Student: The target is a Streptomyces protein of peptidase inhibitor family I36.

Target sequence: MRRAVHIKAAATALAGAAAFCLLKPAPAVASTAYGCDWPKVCFYLTGDDWSRRAPTAGYEDITRHFQELGPRSKGADWVFNSRNDDRALIRYTFGGRTGEVCLGPNKSLSLGAHTTVTHIKIEDSRAC

Starting antibody Fv: VH: QVQLVQSGAEVKKPGSSVKVSCKASGYTFDNNFYNWVRQAPGQGLEWMGRVNDDYSLKDYAEKFKKRVTITADKSTSTAYMELSSLRSEDTAVYYCARGLNLDGEIDYWGQGTLVTVSS VL: EIVLTQSPDFQSVTPKEKVTITCSANSAAYYMYWYQQKPDQSPKLWVHGASKLASGVPSRFSGSGSGTDFTLTINSLEAEDAATYYCHHGEHFYSTFGGGTKVEIK

Here is the predicted structure of the unmutated complex.
């Protein structure tokens, strides 16, 4: 555990001015939970897709309006929000009714067989 | 293996409150739903409400909405149910139960906590 | 809100005979869960999705139905099947249980 920061600090034991510029966070490359690359909100059409860490669609734009999901995301059984600072509003239908759920950063949601996701809106706010 | 371990039985006086705990283990507490269901002696199951781990979803049965508070503390992997203004008809076994999905499916139940309300 | 009505409240059935339990919703429920509860025990998930048996449930059990009418059937009653059975409908905003059906061996 406790690795990357100390390794960089060890490399920067040199008291050079460049050390401050090199303290920029490492690239956010390892945020690939459930096969979902940051900064996507990933959809998984089936439970098999979820357990294989194989998203079938991903969305990453912050938008003012809900986006209708395409054929590789509409009706997905699982959704995962890989973002760290942005929430995803998910619109769905259930028994002919329309509903909405907020999916916070780094949260997953199992929809179940009877809840059909239809729309997404990613917002620049982490709190649900 | 999934386990939900509840706090022990309680005896309460009318007008007081009870808070029952439900400790989860054997799975990741986050991204799950925690339901509370009670069963009065000789009676059927009665759903009281649920929350998910971060309170983005919170639903209470109309009958209990004014008296029940359901909470979750992910730092301790524990769900709680607090019922206030207790009456003798609140004597029941209180179950916590895990929900996996938005459809409201319940797959695992705690052992139950007997709450007795008597003078 | 959906109200679930189970019938009968109680059955005493000769071993090896067929048991049928019904659950009627006052409006379309689309799916139904069934739970088995033995005395002094927690309920156990028995059938999900109206007809899919939970893990470890004997094949003598079956569930069926759609819309407003659902059934749980025990094809040939065994002693260990004596229990109370509950139907359950959960929506993400609301959940409800039927009144239960107690099954005993005659």

Tutor: Every structure and binding outcome here is predicted by a model, not measured.

Student: Numbering each chain sequentially, the first mutant has VH Phe33Trp and VL Tyr31Ser. What happens?

Tutor: VH Phe33 rests on target Leu109, and VL Tyr31 on target Phe94 and His114. Predicted binding is about the same, so the start remains our reference. Of those contacts only His114 survives, but VH Tyr55 now reaches target Leu103 and Ser108, perhaps compensating.

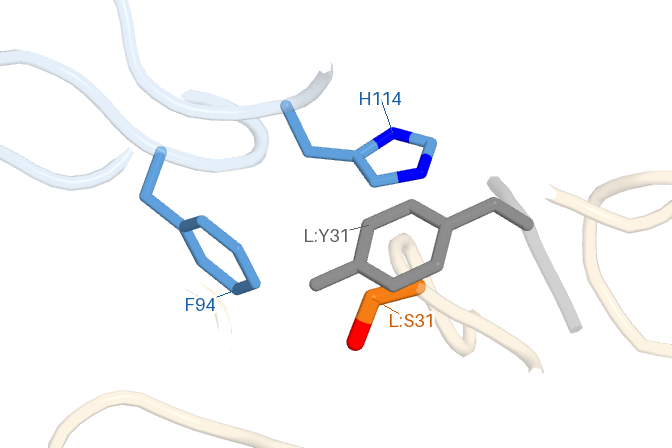
VL Tyr31Ser beside target Phe94 and His114, with the old side chain gray, the new one orange and target residues blue. Only one of the repeated predictions is pictured each time, with dashes for its possible hydrogen bonds; a bond that most other predictions lack is treated as absent in the text.

Student: What about VL His92Ser with VL Phe93Tyr?

Tutor: The histidine touches and hydrogen-bonds to target Tyr92, while the phenylalanine has no stable contact. Predicted affinity is essentially unchanged. Serine preserves both interactions, and the new tyrosine bonds to the target's Glu100 backbone without evident benefit.

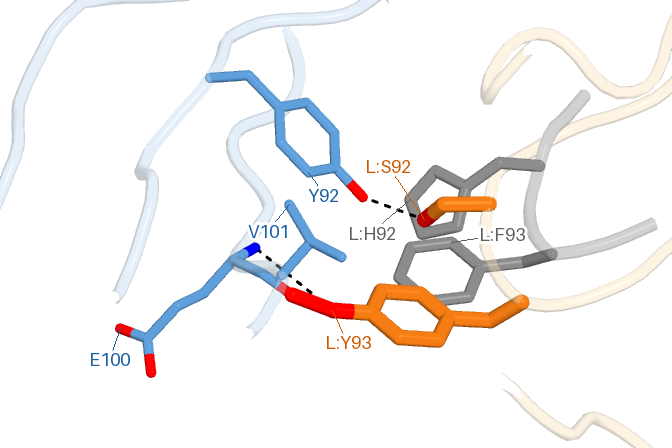
VL His92Ser and Phe93Tyr with target Tyr92, Glu100 and Val101.

Student: And VH Ser56Asn?

Tutor: This serine grazes target Cys102 and Cys128. The mutant is a poorer predicted binder. Asparagine hydrogen-bonds to the Cys128 backbone, but nearby contacts rearrange: VH Tyr55 takes over target Leu109 and Val101 from VH Phe33 and Leu57. The larger side chain may unsettle the loop.

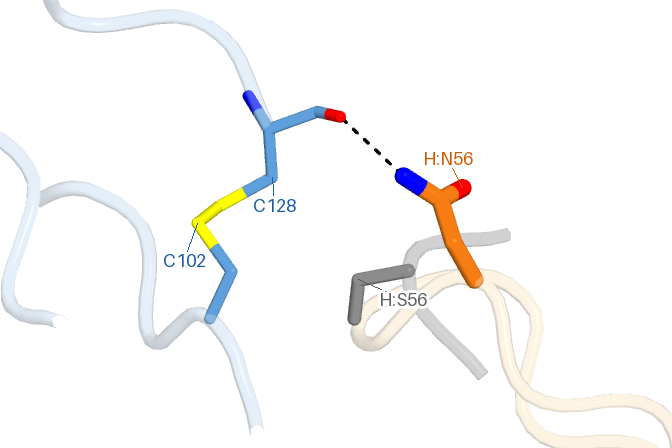
VH Ser56Asn with target Cys102 and Cys128.

Student: What does VH Gly99Ser do?

Tutor: The glycine, in CDR-H3, makes no lasting target contact. Predicted binding stays level. Serine makes none either, which may explain the tolerance, although some contacts shift elsewhere.

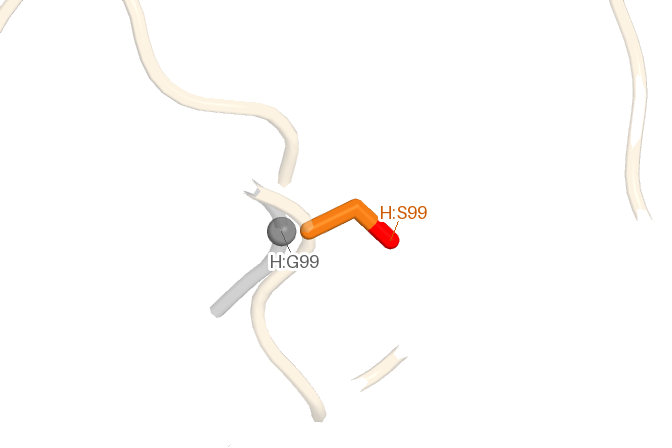
VH Gly99Ser, with no target residue near enough to draw.

Student: How about VH Asp103Trp, in the same loop?

Tutor: The aspartate lies against target Gly112 and His114, hydrogen-bonding to the backbone of Ala113, His114 and Thr115 and to the Thr115 side chain. Predicted affinity is lower. Tryptophan leans on target Ser110 through Gly112 without those bonds, and the pose moves. A compact hydrogen-bond acceptor probably suits this target loop better than a bulky ring.

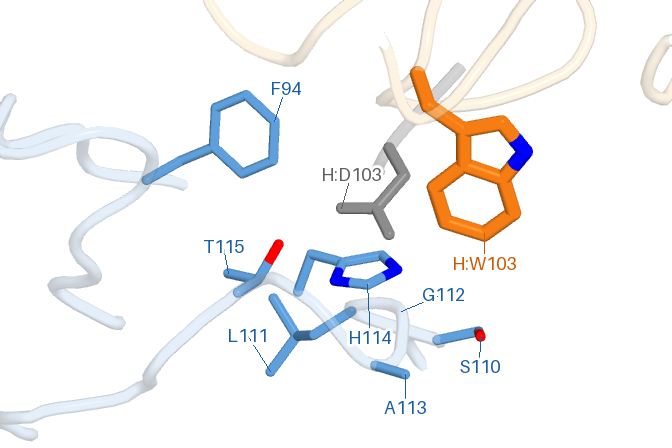
VH Asp103Trp with target Phe94 and Ser110 through Thr115.

Student: Suppose we combine VH Leu100His and VL His92Met?

Tutor: VH Leu100 just brushes target Ser110, and VL His92 bonds to target Tyr92. This mutant is less likely to bind, by the model. The new VH histidine stays marginal, while methionine touches target Tyr92, Thr98 and Gly99 without the hydrogen bond. The pose shifts and CDR-H3 loses contacts with target Leu111 and Thr115, a plausible cost that neither edit can be singled out for.

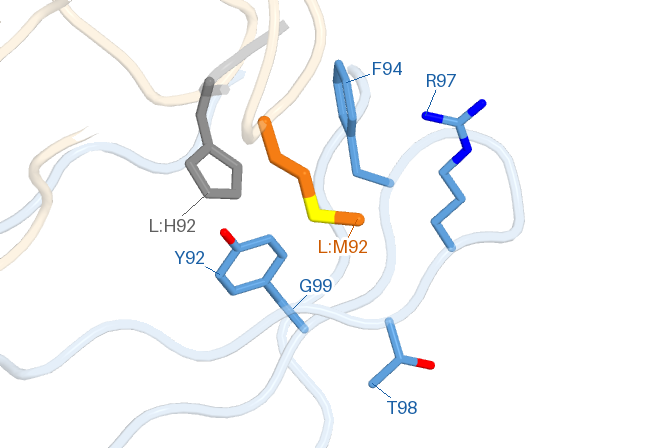
VL His92Met with target Tyr92, Phe94, Arg97, Thr98 and Gly99.

Student: What comes of VH Tyr55Ile with VH Lys58Arg?

Tutor: Neither original residue consistently touches the target. The mutant is a better predicted binder and becomes the reference. Isoleucine settles against target Val101, Cys102 and Leu109, while arginine finds no steady partner. A branched hydrophobic side chain plausibly suits these nonpolar strand residues, though the edits are not tested separately.

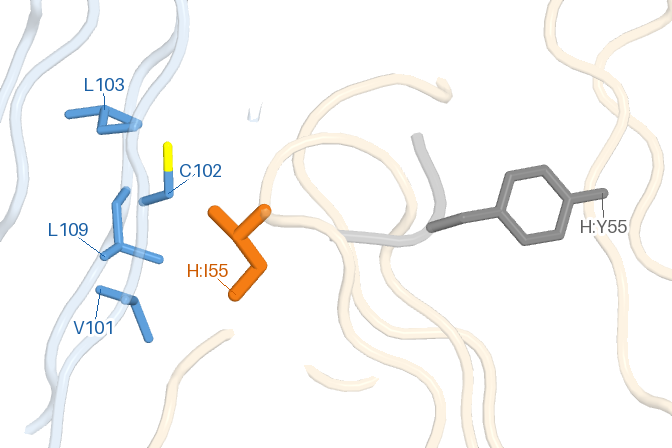
VH Tyr55Ile with target Val101, Cys102, Leu103 and Leu109, the old binder overlaid on the new pose.

Student: And next door, VH Asp54Asn?

Tutor: The aspartate lies against target Lys107 and forms a salt bridge with it. Predicted binding is much stronger, making this the reference. Asparagine still touches Lys107, hydrogen-bonds to the target's Ser108 backbone, and pairs its own backbone with target Gly104. VH Asp30 also gains a bond to target Tyr34. Unlike a carboxylate, an amide can donate hydrogen bonds, which probably matters more here than charge.

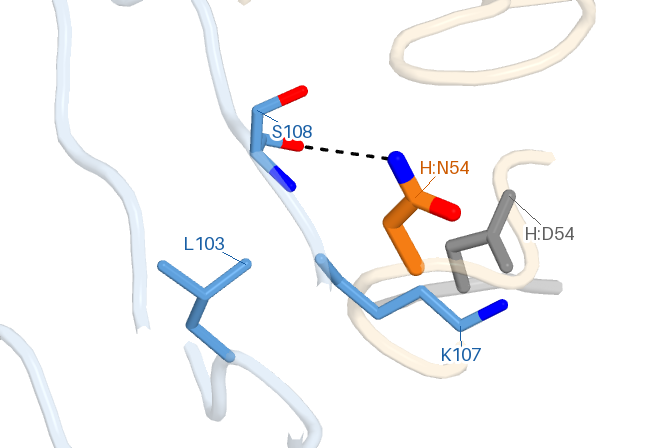
VH Asp54Asn with target Leu103, Lys107 and Ser108.

Student: How does VH Ser56Thr fare?

Tutor: The serine now sits against target Cys128. Predicted affinity is about the same, so the reference stands. Threonine keeps that contact, suggesting room for an extra methyl group.

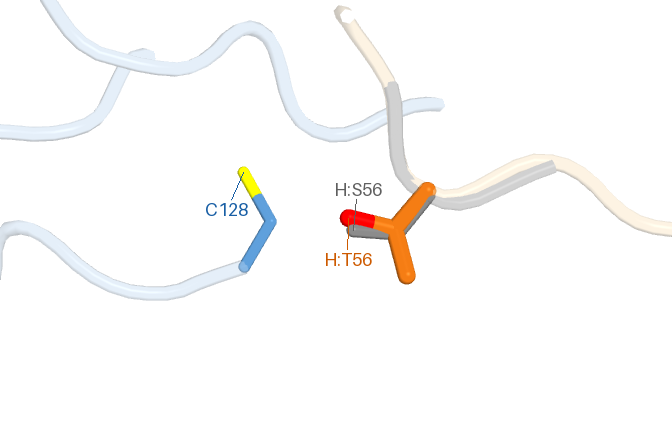
VH Ser56Thr with target Cys128.

Student: And VH Asn31Ser?

Tutor: The asparagine contacts target Trp78 and Ser110, bonding to the latter's backbone. The mutant is about as likely to bind, by the model, and is not kept. Serine only skims both residues, so those contacts seem dispensable.

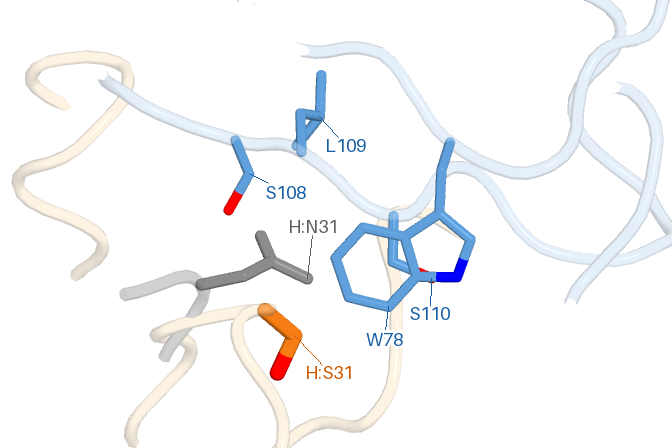
VH Asn31Ser with target Trp78, Ser108, Leu109 and Ser110.

Student: What about VH Asn54Asp together with VL Tyr30Asp?

Tutor: The asparagine bonds to the target backbone at Gly104 and Ser108, and the tyrosine touches and bonds to target Gly95. Predicted binding is much weaker. VH Asp54 trades its backbone bonds for the salt bridge to target Lys107, and VL Asp30 merely grazes target His114. Undoing the earlier gain probably hurts, and losing the tyrosine may add to it.

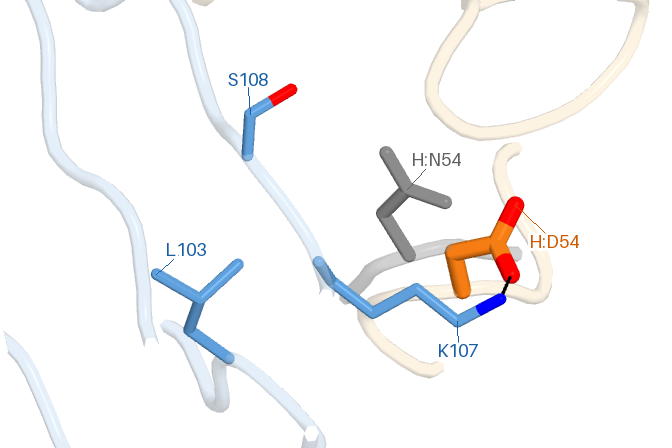
VH Asn54Asp with target Leu103, Lys107 and Ser108.

Student: And VH Asn54Glu with VL Glu91Tyr?

Tutor: The asparagine has those same bonds, while VL Glu91 touches target Phe94 and forms a salt bridge with target Arg97. Predicted affinity is far lower. VH Glu54 pairs with target Lys107 but lacks the backbone bonds, and VL Tyr91 touches target Phe94 and Arg97 without the charge pairing. Either loss could contribute.

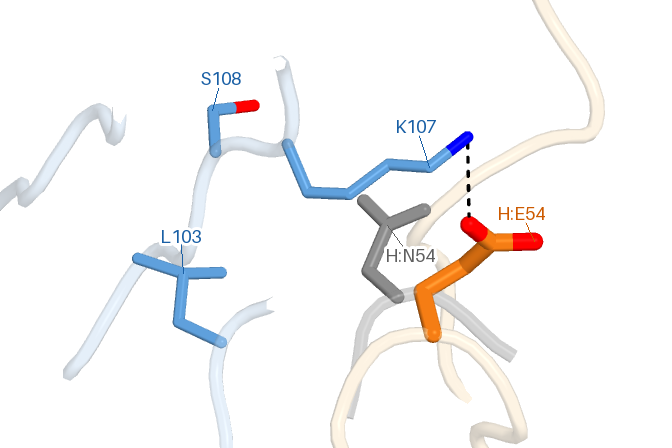
VH Asn54Glu with target Leu103, Lys107 and Ser108.

Student: What happens with VH Phe33His?

Tutor: The phenylalanine rests on target Leu109. The mutant is a poorer predicted binder. Histidine holds no stable contact, and bonds elsewhere to target Tyr34 and Leu111 disappear. The earlier tryptophan mutant also loses this Leu109 contact with no net cost, so the polar ring or the indirect changes may matter more.

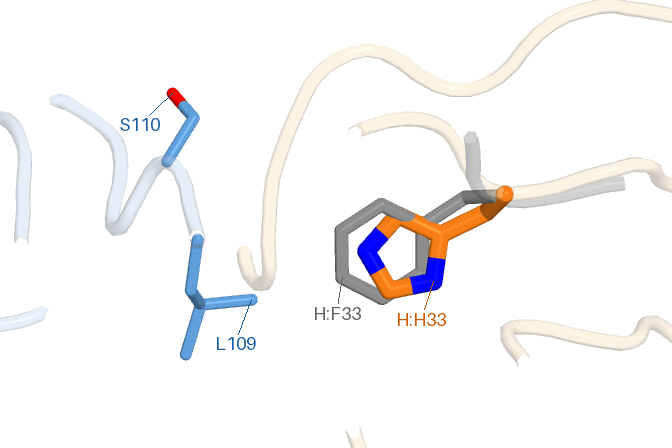
VH Phe33His with target Leu109 and Ser110.

Student: How about VH Asn54Tyr plus VH Leu102Gln?

Tutor: The asparagine holds target Gly104, Lys107 and Ser108. The leucine nestles among target Tyr92, Val101 and Leu111, pairing backbones with Ser110 and Leu111. This mutant is far less likely to bind, by the model. No reliable pose emerges, so its contacts cannot be read. Added bulk at one site and polarity at the other could both be responsible.

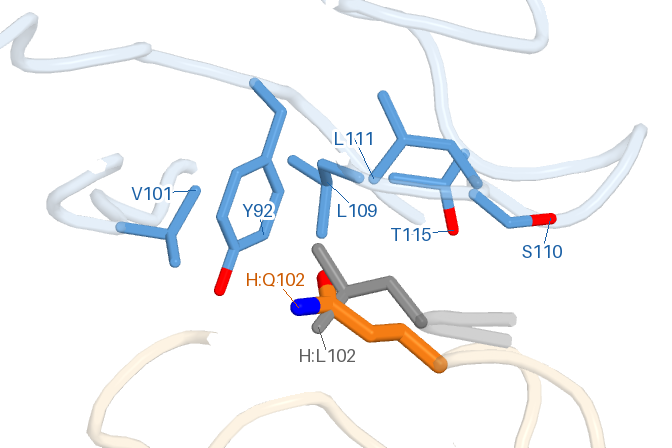
VH Leu102Gln with target Tyr92, Val101, Leu109, Ser110, Leu111 and Thr115.

Student: What does VL His92Leu do?

Tutor: The histidine still touches and bonds to target Tyr92. Predicted affinity is higher, and this becomes the reference. Leucine only brushes target Tyr92 and Val101, so its own contacts do not explain the gain. The benefit may come through CDR-L1, where VL Ala28 now hydrogen-bonds to target Arg97, and VL Tyr30 to target Gly96.

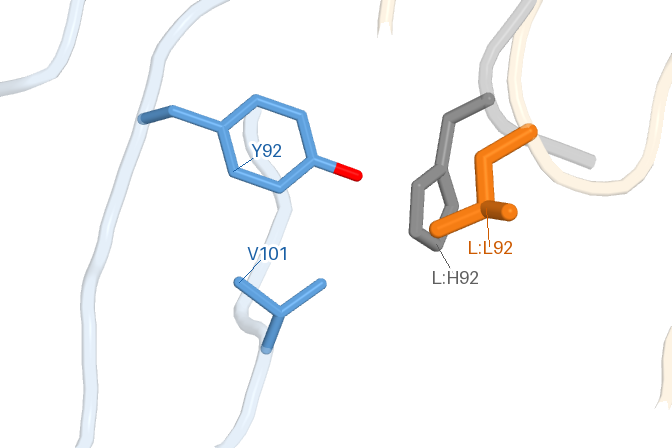
VL His92Leu with target Tyr92 and Val101.

Student: And VH Ser56Lys?

Tutor: The serine lies against target Cys128. Predicted binding is much weaker. Lysine keeps that contact, but the new CDR-L1 bonds vanish and VH Leu102 leaves target Val101. With threonine tolerated and asparagine unfavorable, this site probably prefers a small side chain, though charge may also matter.

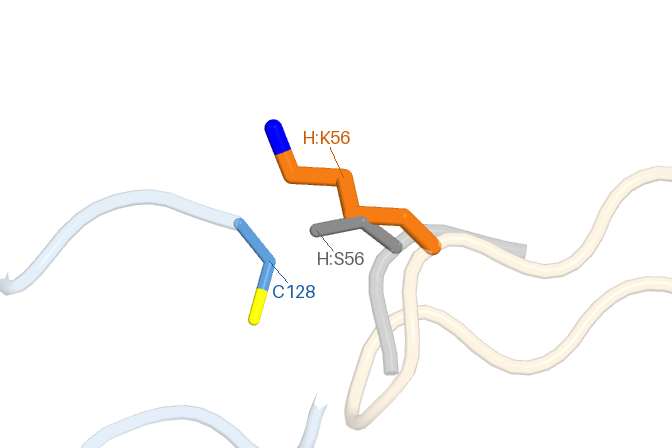
VH Ser56Lys with target Cys128.

Student: What about VL Tyr31Gly?

Tutor: The tyrosine contacts target Phe94 and His114. Predicted affinity is lower. Glycine scarcely reaches His114, and the CDR-L1 bonds to target Gly96 and Arg97 are lost. Serine here also gives up Phe94, without net cost in the earlier double mutant, so glycine's flexibility may be part of the problem.

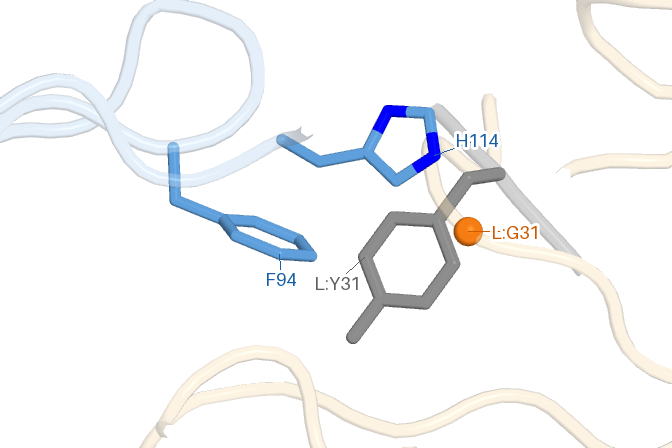
VL Tyr31Gly with target Phe94 and His114.

Student: Which design comes out best overall?

Tutor: The one carrying VH Asp54Asn, Tyr55Ile and Lys58Arg with VL His92Leu. It is a far better predicted binder than the start, and its interface is modelled with confidence.

Its sequence: VH: QVQLVQSGAEVKKPGSSVKVSCKASGYTFDNNFYNWVRQAPGQGLEWMGRVNDNISLRDYAEKFKKRVTITADKSTSTAYMELSSLRSEDTAVYYCARGLNLDGEIDYWGQGTLVTVSS VL: EIVLTQSPDFQSVTPKEKVTITCSANSAAYYMYWYQQKPDQSPKLWVHGASKLASGVPSRFSGSGSGTDFTLTINSLEAEDAATYYCHHGELFYSTFGGGTKVEIK

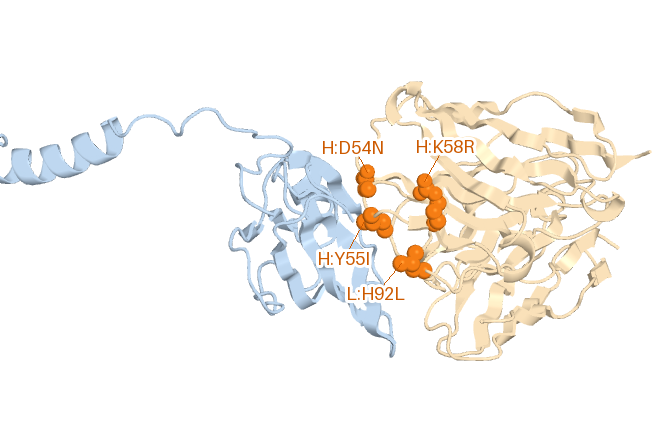
The final complex, with the target pale blue, the binder pale orange and side chains that differ from the start as orange spheres.

Student: So what does this target want from a binder?

Tutor: The predictions favor hydrogen bonds to its exposed backbone, with hydrophobic packing alongside. In CDR-H2, that means a neutral asparagine at VH 54 for target Gly104 and Ser108, probably a branched hydrophobic residue at VH 55 for target Val101 and Leu109, and serine or threonine at VH 56. In CDR-H3, they favor keeping VH Asp103 against target Ala113 through Thr115 and, less certainly, VH Leu102 in its nonpolar patch.

They also favor leucine at VL 92. VL Tyr30, Tyr31 and Glu91 cover the target from Phe94 to Arg97, although only VL Tyr31 is edited alone. The edits to avoid, by the model, put histidine at VH 33, longer side chains at VH 56, tryptophan at VH 103 or glycine at VL 31. An acid at VH 54 is also disfavored, despite the salt bridge it offers to target Lys107.